A binder at this site has to cover a mixed surface, where aliphatic and aromatic side chains lie close to charged ones. It must bury the nonpolar groups without crowding them or leaving a charge cut off from both water and a partner. The target is a tetracycline repressor-like C-terminal domain-containing protein from Mycobacteriaceae, and the binder is a 78-residue minibinder that meets it with two helices.

Target sequence: MEGVAHRSGLTTDYLHTNWDNEQQLILDALLHYSQTIISVPDTGSLRGDLTELALSIAAYVNDPVGRRIARMTVVDTKTQAADYGTRAQFWSMRTSTIEVIFDRAAERGELRDDIQPTVVLQLLTSPLHTFALYSDRIINPRYCRTIADLVTRAIQR

Starting binder: MSKAERFIEFLVDRHVFEKRMKDLLAQLRFVKALKDSVDDDDSDKKELLEVLAEAIARMIKKEKKKFAKKEKRYLRSQ

Backbone model:
């Protein structure tokens, strides 16, 4: 931190006021950029929320910078663009922020019994992230709505 | 909303913008300096830092555009 602080023209005091270490600065910037594109929807229904979430994740993968980040940090935890701990923390924090959708759906009585939100979120998002690995093509909204519909039908009460 | 309330709201918006811009510019400078200090054979980390610098630059552009809209709206209300 200190050597890079000197080369950047920033004081160590300023950097430590805002970030504990280099990994936290990297994580904060990754999460911040992700949050400029991926929103946590609150449409009032499980189907609406899963549809909007799929569309926003597709927007992230369709973004050239978002696609590069996805290829390096979120799609394969064994990809070594950042250290393993930073990549795991990035994924965990983003996922837990989104899981509030399922708390709201449960409060509305929309979820079947024995639903595991983490597994459901993986089912919704993995096909979209796989696009980042195998294609430079744009994920179209019809694909997102199809995925969201299939997942909704599997988990709705 | 009164003229005084609109002015105070604009001052708050400007302060928030200036704070966010200061932090983003600091992040960008740090990321660029960090990229230059990474071993030449650690190409994965260099690429991550290059992508991150571009992401921060895009966030800076977005914040500037967002504040420009608020400023234009305020000036029209005068």
């Amino acid at each position: 931190m200190e050597g890079v602080a000197h080369r950047s023209g920033l004081t160590t005091d300023y950097l430590h006021t805002n970030w504990d270490n280099e990994q936290q600065l990297i994580l904060d910037a990754l999460l911040h950029y992700s949050q400029t594109i991926i929103s946590v929807p609150d449409t009032g229904s499980l189907r609406g929320d899963l549809t909007e979430l799929a569309l926003s994740i597709a927007a992230y993968v369709n973004d050239p910078v978002g696609r590069r980040i996805a290829r390096m940090t979120v799609v394969d935890t064994k990809t070594q663009a950042a250290d393993y701990g930073t990549r795991a923390q990035f994924w965990s924090m983003r996922t837990s922020t989104i899981e509030v959708i399922f708390d709201r759906a449960a409060e509305r009585g929309e979820l079947r019994d024995d639903i595991q939100p983490t597994v459901v979120l993986q089912l919704l998002t993995s096909p979209l992230h796989t696009f980042a690995l195998y294609s430079d093509r744009i994920i179209n909204p019809r694909y997102c709505r199809t995925i969201a519909d299939l997942v909704t039908r599997a988990i709705q009460r | 909303m009164s003229k005084a309330e609109r002015f105070i709201e604009f001052l708050v918006d400007r302060h928030v913008f200036e704070k966010r811009m200061k932090d983003l510019l600091a992040q960008l400078r740090f990321v660029k300096a960090l990229k230059d200090s990474v071993d030449d054979d650690d190409s994965d980390k260099k690429e991550l830092l290059e992508v991150l610098a571009e992401a921060i630059a895009r966030m800076i552009k977005k914040e500037k555009k967002k504040f420009a809209k608020k400023e234009k709206r305020y000036l029209r209300s005068q």

Every structure and outcome here comes from prediction, and none has been measured. Each candidate is compared with the parent sequence, the best design up to that point. All mutations are in the binder.

## Candidate 1: A33K

A33K is computed to be unfavorable. The parent's alanine, on helix 1, rests against target R7 and S8, but the mutant cannot be placed reliably. A long cationic side chain may be hard to accommodate beside an arginine.

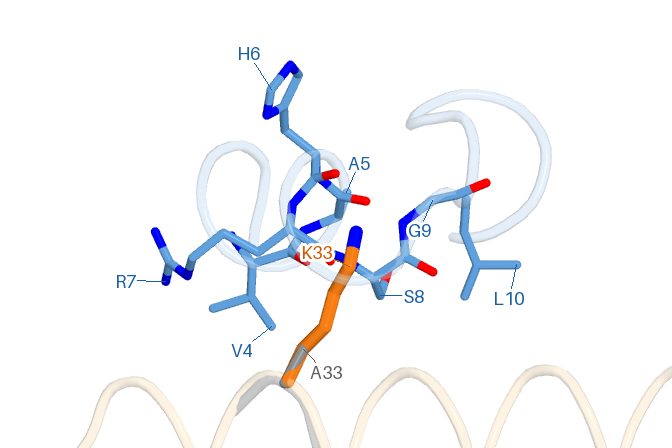
A33K near target R7 and S8, overlaid on the parent's pose, with the old side chain gray, the new one orange and target residues blue. Each close-up shows one of several predicted models, with close polar atoms joined by dashes; the discussion ignores those that don't recur across predictions.

## Candidate 2: Q27M

The predicted effect of Q27M is positive, and this candidate becomes the parent sequence. Glutamine on helix 1 touches target W19 and hydrogen-bonds to D28. Methionine gives up that bond but lies along W19, D28, A29 and H32, suggesting that broader nonpolar coverage is worth more here. The surrounding contacts also shift: the binder leaves target Y14, while its F30, V31 and L48 gain target W19, L25 and I26, respectively.

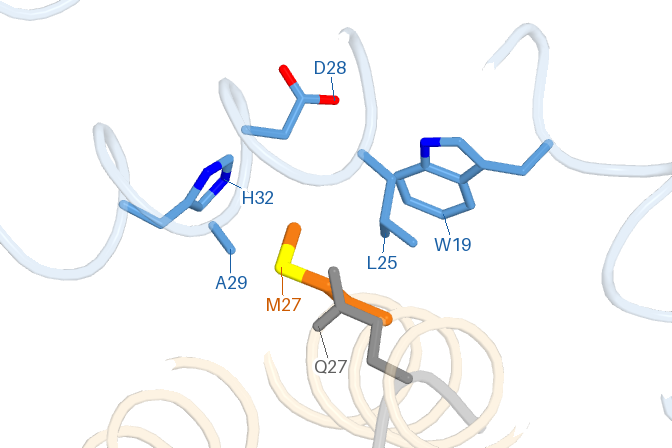
Q27M with target W19, D28, A29 and H32.

## Candidate 3: M27H, R29W, L49I, E54W

Together, M27H, R29W, L49I and E54W are computed to be strongly unfavorable. No dependable complex emerges. The set replaces the well-seated methionine and removes the acid that pairs with target R68, whereas binder R29 and L49 only graze the target in the parent. The individual effects cannot be separated.

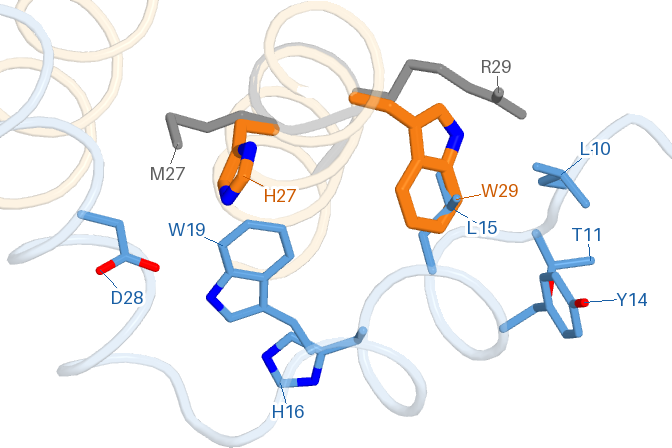
M27H and R29W overlaid on the parent's pose, near target L10, W19 and D28.

## Candidate 4: L52F

For L52F, the predicted effect is large and negative. Leucine on helix 2 nests among target I26, A29 and L30, and with phenylalanine the binding mode becomes uncertain. The rigid ring is probably too bulky for this space.

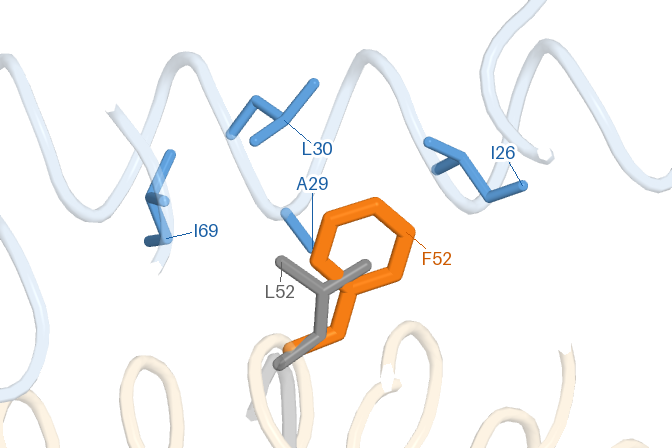
L52F overlaid on the parent's pose, among target I26, A29, L30 and I69.

## Candidate 5: F30K

F30K is computed to be strongly favorable and is carried forward. Phenylalanine on helix 1 contacts target L15, W19 and L25, and lysine keeps only W19 and L25, so the contacts alone do not explain the gain. Possibly its methylene chain supplies enough nonpolar surface while its amine stays in water.

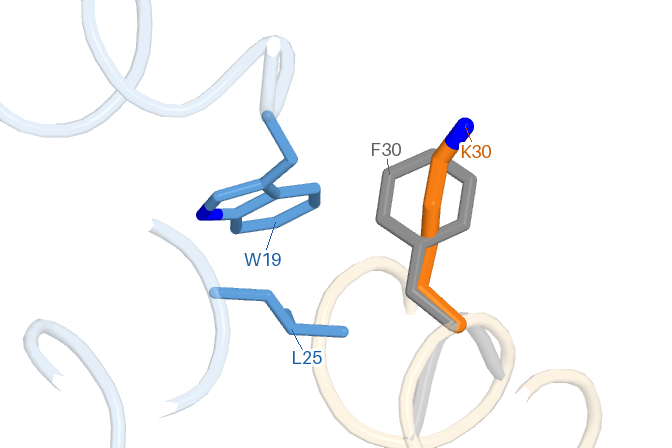
F30K beside target W19 and L25, with the old binder overlaid on the new pose.

## Candidate 6: L48M

L48M has a strongly negative predicted effect. Leucine on helix 2 spans target I26, M72 and A81. Methionine reaches A82 but lets go of I26, and binder E47 loses touch with target M72. The unbranched chain may fill the I26 side of this pocket less well.

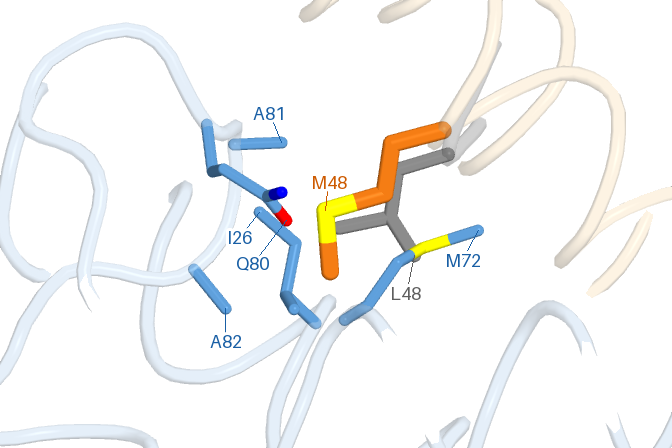
L48M with target I26, M72, A81 and A82.

## Candidate 7: R58P

The calculation finds R58P highly unfavorable. Arginine lies against target Y33 and V65 and forms a salt bridge with D63. Proline keeps none of this, and binder E54 also loses target V65. Lacking a backbone NH, proline may additionally distort helix 2.

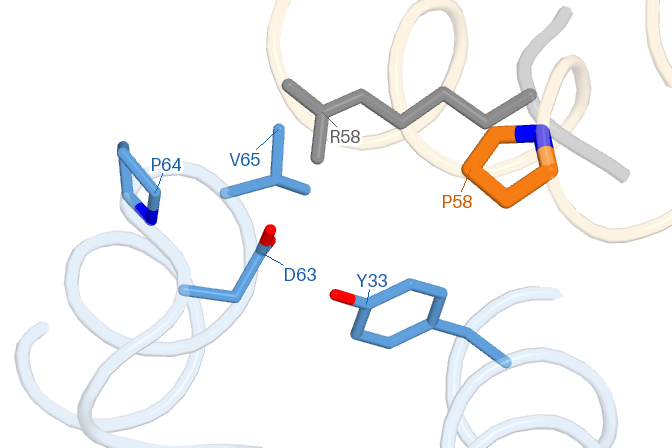
R58P near target Y33, D63 and V65.

## Candidate 8: L34A

With L34A, the predicted effect is sharply negative. Leucine on helix 1 leans on target E22, while alanine only brushes L25. Binder K62 gains some contact with target T36, but that apparently cannot replace the lost bulk.

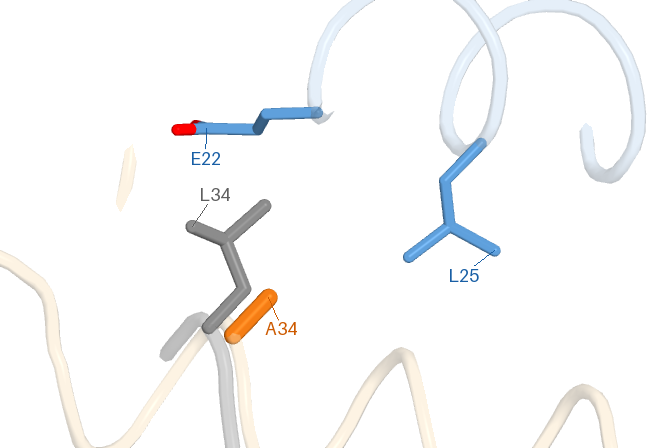
L34A beside target E22 and L25.

## Candidate 9: E9S, D23A, L48F, K66R

The combination of E9S, D23A, L48F and K66R is computed to be favorable, and all four enter the parent sequence. Phenylalanine keeps leucine's contacts with target I26, M72 and A81 and adds L30 and A82. Alanine 23 meets target L15, which aspartate did not, and binder I56 settles against target A29. Positions 9 and 66 have no lasting contact before or after. Fuller nonpolar packing is a plausible cause, though no single mutation can be credited.

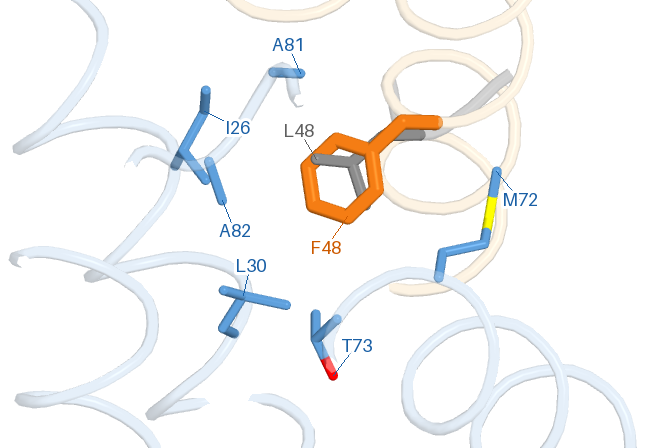
L48F among target I26, L30, M72, A81 and A82.

## Candidate 10: A26V, E47K, F48Y, R58Q

A26V, E47K, F48Y and R58Q have a large negative predicted effect as a set. Valine sits more firmly than alanine against target T17 and W19, but lysine 47 forfeits the salt bridge to target R68 and the contact with M72. Tyrosine touches target M72 and Q80 while losing I26, L30, A81 and A82, perhaps because its hydroxyl resists burial. Glutamine 58 hydrogen-bonds to target Y33 and D63 but cannot form an ion pair. Any of these losses could contribute.

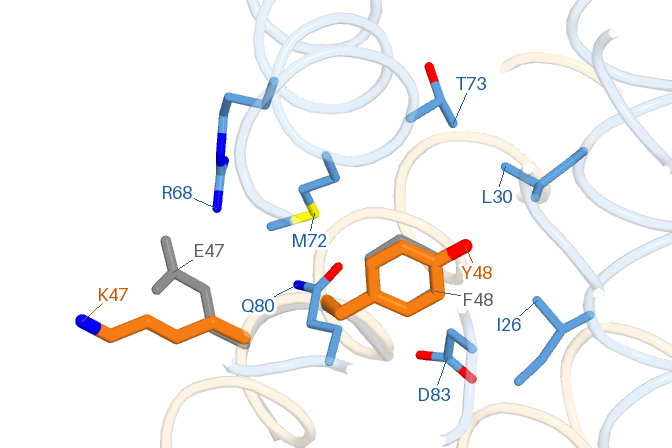
F48Y and E47K with target I26, L30, R68, M72 and Q80.

## Candidate 11: A55G

A55G comes out unfavorable in the calculation. Alanine's methyl group sits against target Y33, whereas glycine only skims Y33 and V65, and binder I56 loses target A29. Poorer packing and a more flexible helix 2 are both plausible costs.

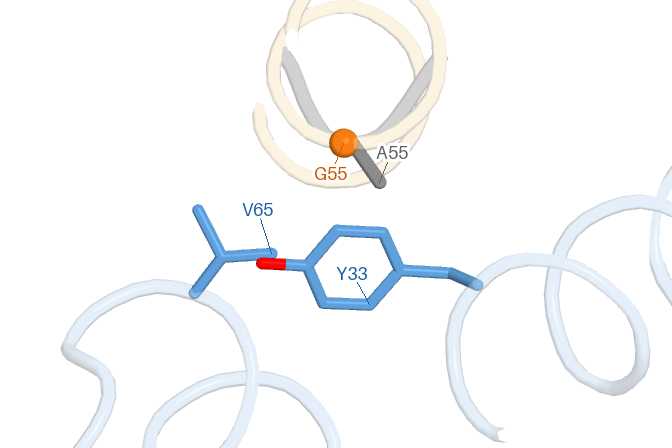
A55G beside target Y33 and V65.

## Candidate 12: R20F, L34I, A55T, M59I

The predicted effect of R20F, L34I, A55T and M59I is strongly negative. The parent's residues contact target L15, E22, Y33 and the H32/Y33/T36 patch, respectively, but the mutant has no trustworthy placement to compare. Three of the replacements are β-branched, which might strain the helices or crowd the interface.

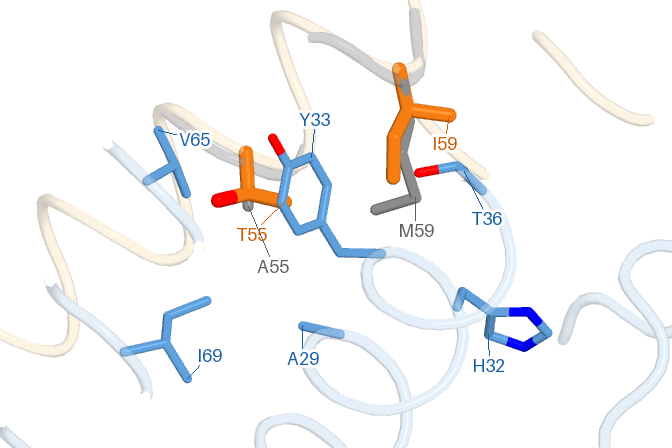
M59I and A55T overlaid on the parent's pose, near target H32, Y33 and T36.

## Candidate 13: M27L

M27L is computed to be very unfavorable. Methionine contacts target W19, D28 and A29, while leucine touches A29 and H32. Binder L34 gains target L25, but binder L24, F48 and I56 lose target L15, L30 and A29, respectively. Hydrophobicity alone seems insufficient here, and methionine's slender, flexible shape probably matters.

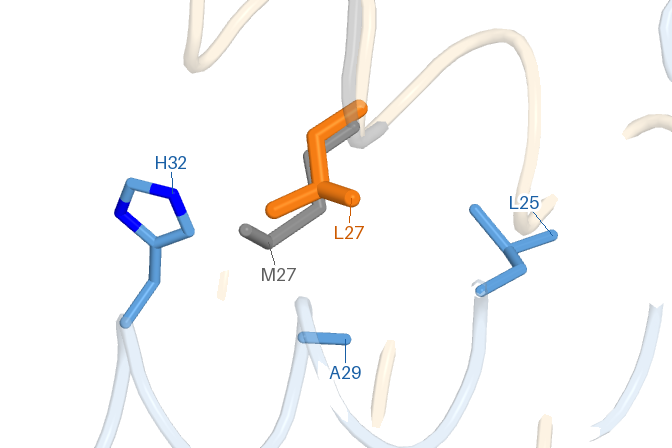
M27L near target L25, A29 and H32, with the old binder overlaid on the new pose.

## Candidate 14: K62Y

For K62Y the predicted effect is negative. Lysine on helix 2 donates a hydrogen bond to the backbone of target T36, and tyrosine merely rests against that residue. The ring apparently does not make up for the polar interaction.

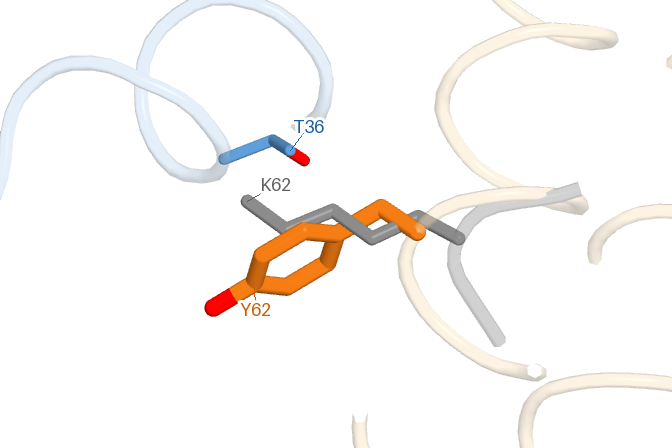
K62Y beside target T36.

## Candidate 15: R20T, L49I, V51I, L52V

R20T, L49I, V51I and L52V are jointly computed to be unfavorable. The first three keep their target partners: L15 for position 20, I26 for 49, and R68, I69 and M72 for 51. Valine 52 loses target I26 and hardly reaches A29 and L30, although binder L34 picks up I26. An underfilled space at 52 is a likely explanation, but it is not tested alone.

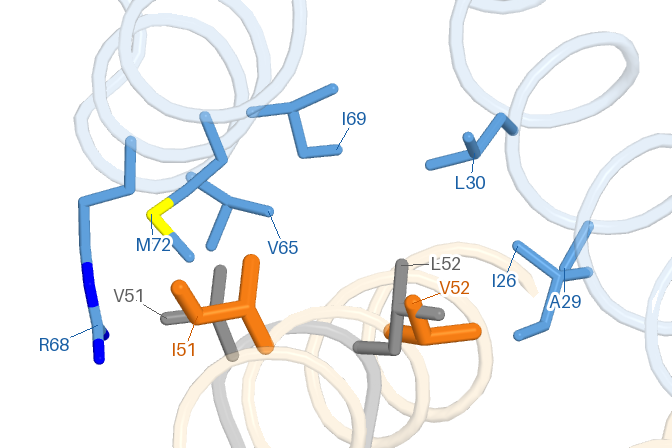
V51I and L52V with target I26, A29, L30, R68, I69 and M72.

## Candidate 16: K30R, V31F, E54Q, K62R

Combining K30R, V31F, E54Q and K62R gives a negative predicted effect. Arginine 30 adds a hydrogen bond to the backbone of target W19, arginine 62 keeps the bond to T36, and glutamine 54 loosens the contact with V65. Phenylalanine 31 extends from target L25 onto I26 and A29. Meanwhile, binder F48, L49 and L52 lose target L30, I26 and A29, respectively, though L52 gains I69. The new ring may be displacing helix 2, but the cause is unresolved.

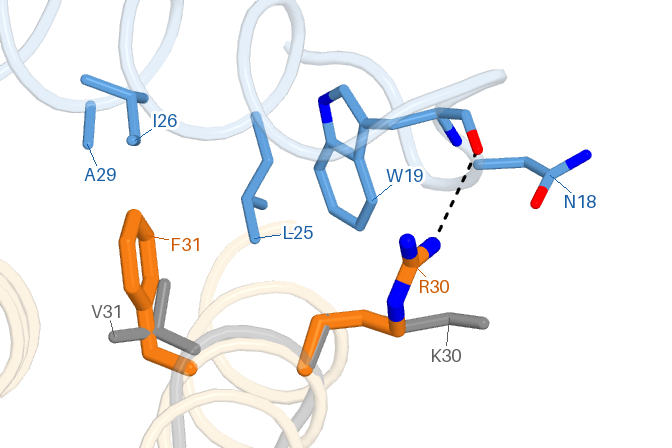
K30R and V31F with target W19, L25, I26 and A29.

## The final design and what the predictions favor

The best design is candidate 9, carrying E9S, D23A, Q27M, F30K, L48F and K66R. It is computed to be far more favorable than the start, with a confidently modelled interface.

Final binder: MSKAERFISFLVDRHVFEKRMKALLAMLRKVKALKDSVDDDDSDKKEFLEVLAEAIARMIKKEKKRFAKKEKRYLRSQ

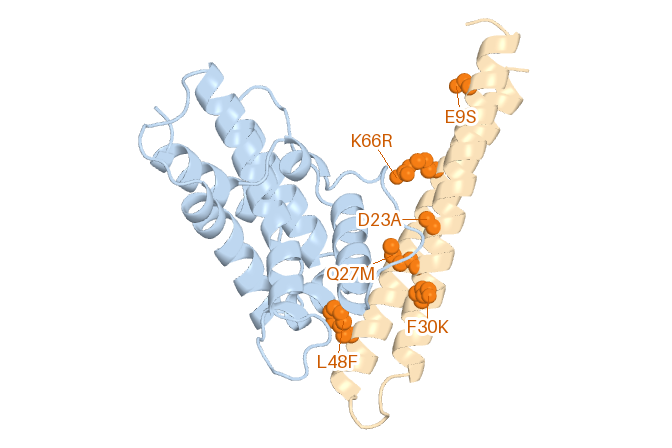
The final complex, with the target pale blue, the binder pale orange and side chains that differ from the start as orange spheres.

On helix 1, the predictions favor flexible side chains beside target W19: methionine at binder 27 over glutamine or leucine, and lysine at 30 over phenylalanine. Position 34 needs more bulk than alanine offers, and leucine serves.

Helix 2 carries the nonpolar core. Binder 48 should reach from target I26 to M72 and A81, as leucine and phenylalanine do; designs with methionine or tyrosine lose I26 and fare much worse. Leucine suits position 52 against target I26, A29 and L30, and alanine suits 55 against Y33. Binder V51 and M59 cover the target's I69/M72 and H32/Y33/T36 patches, though neither is varied alone.

Around this core, the favored design pairs binder K45, E47 and R58 with target E22, R68 and D63, respectively, and binder K62 with the backbone of target T36. The predictions argue against lysine at 33, phenylalanine at 52, glycine at 55, proline at 58 and tyrosine at 62, and against adding contacts at the expense of those that seat helix 2.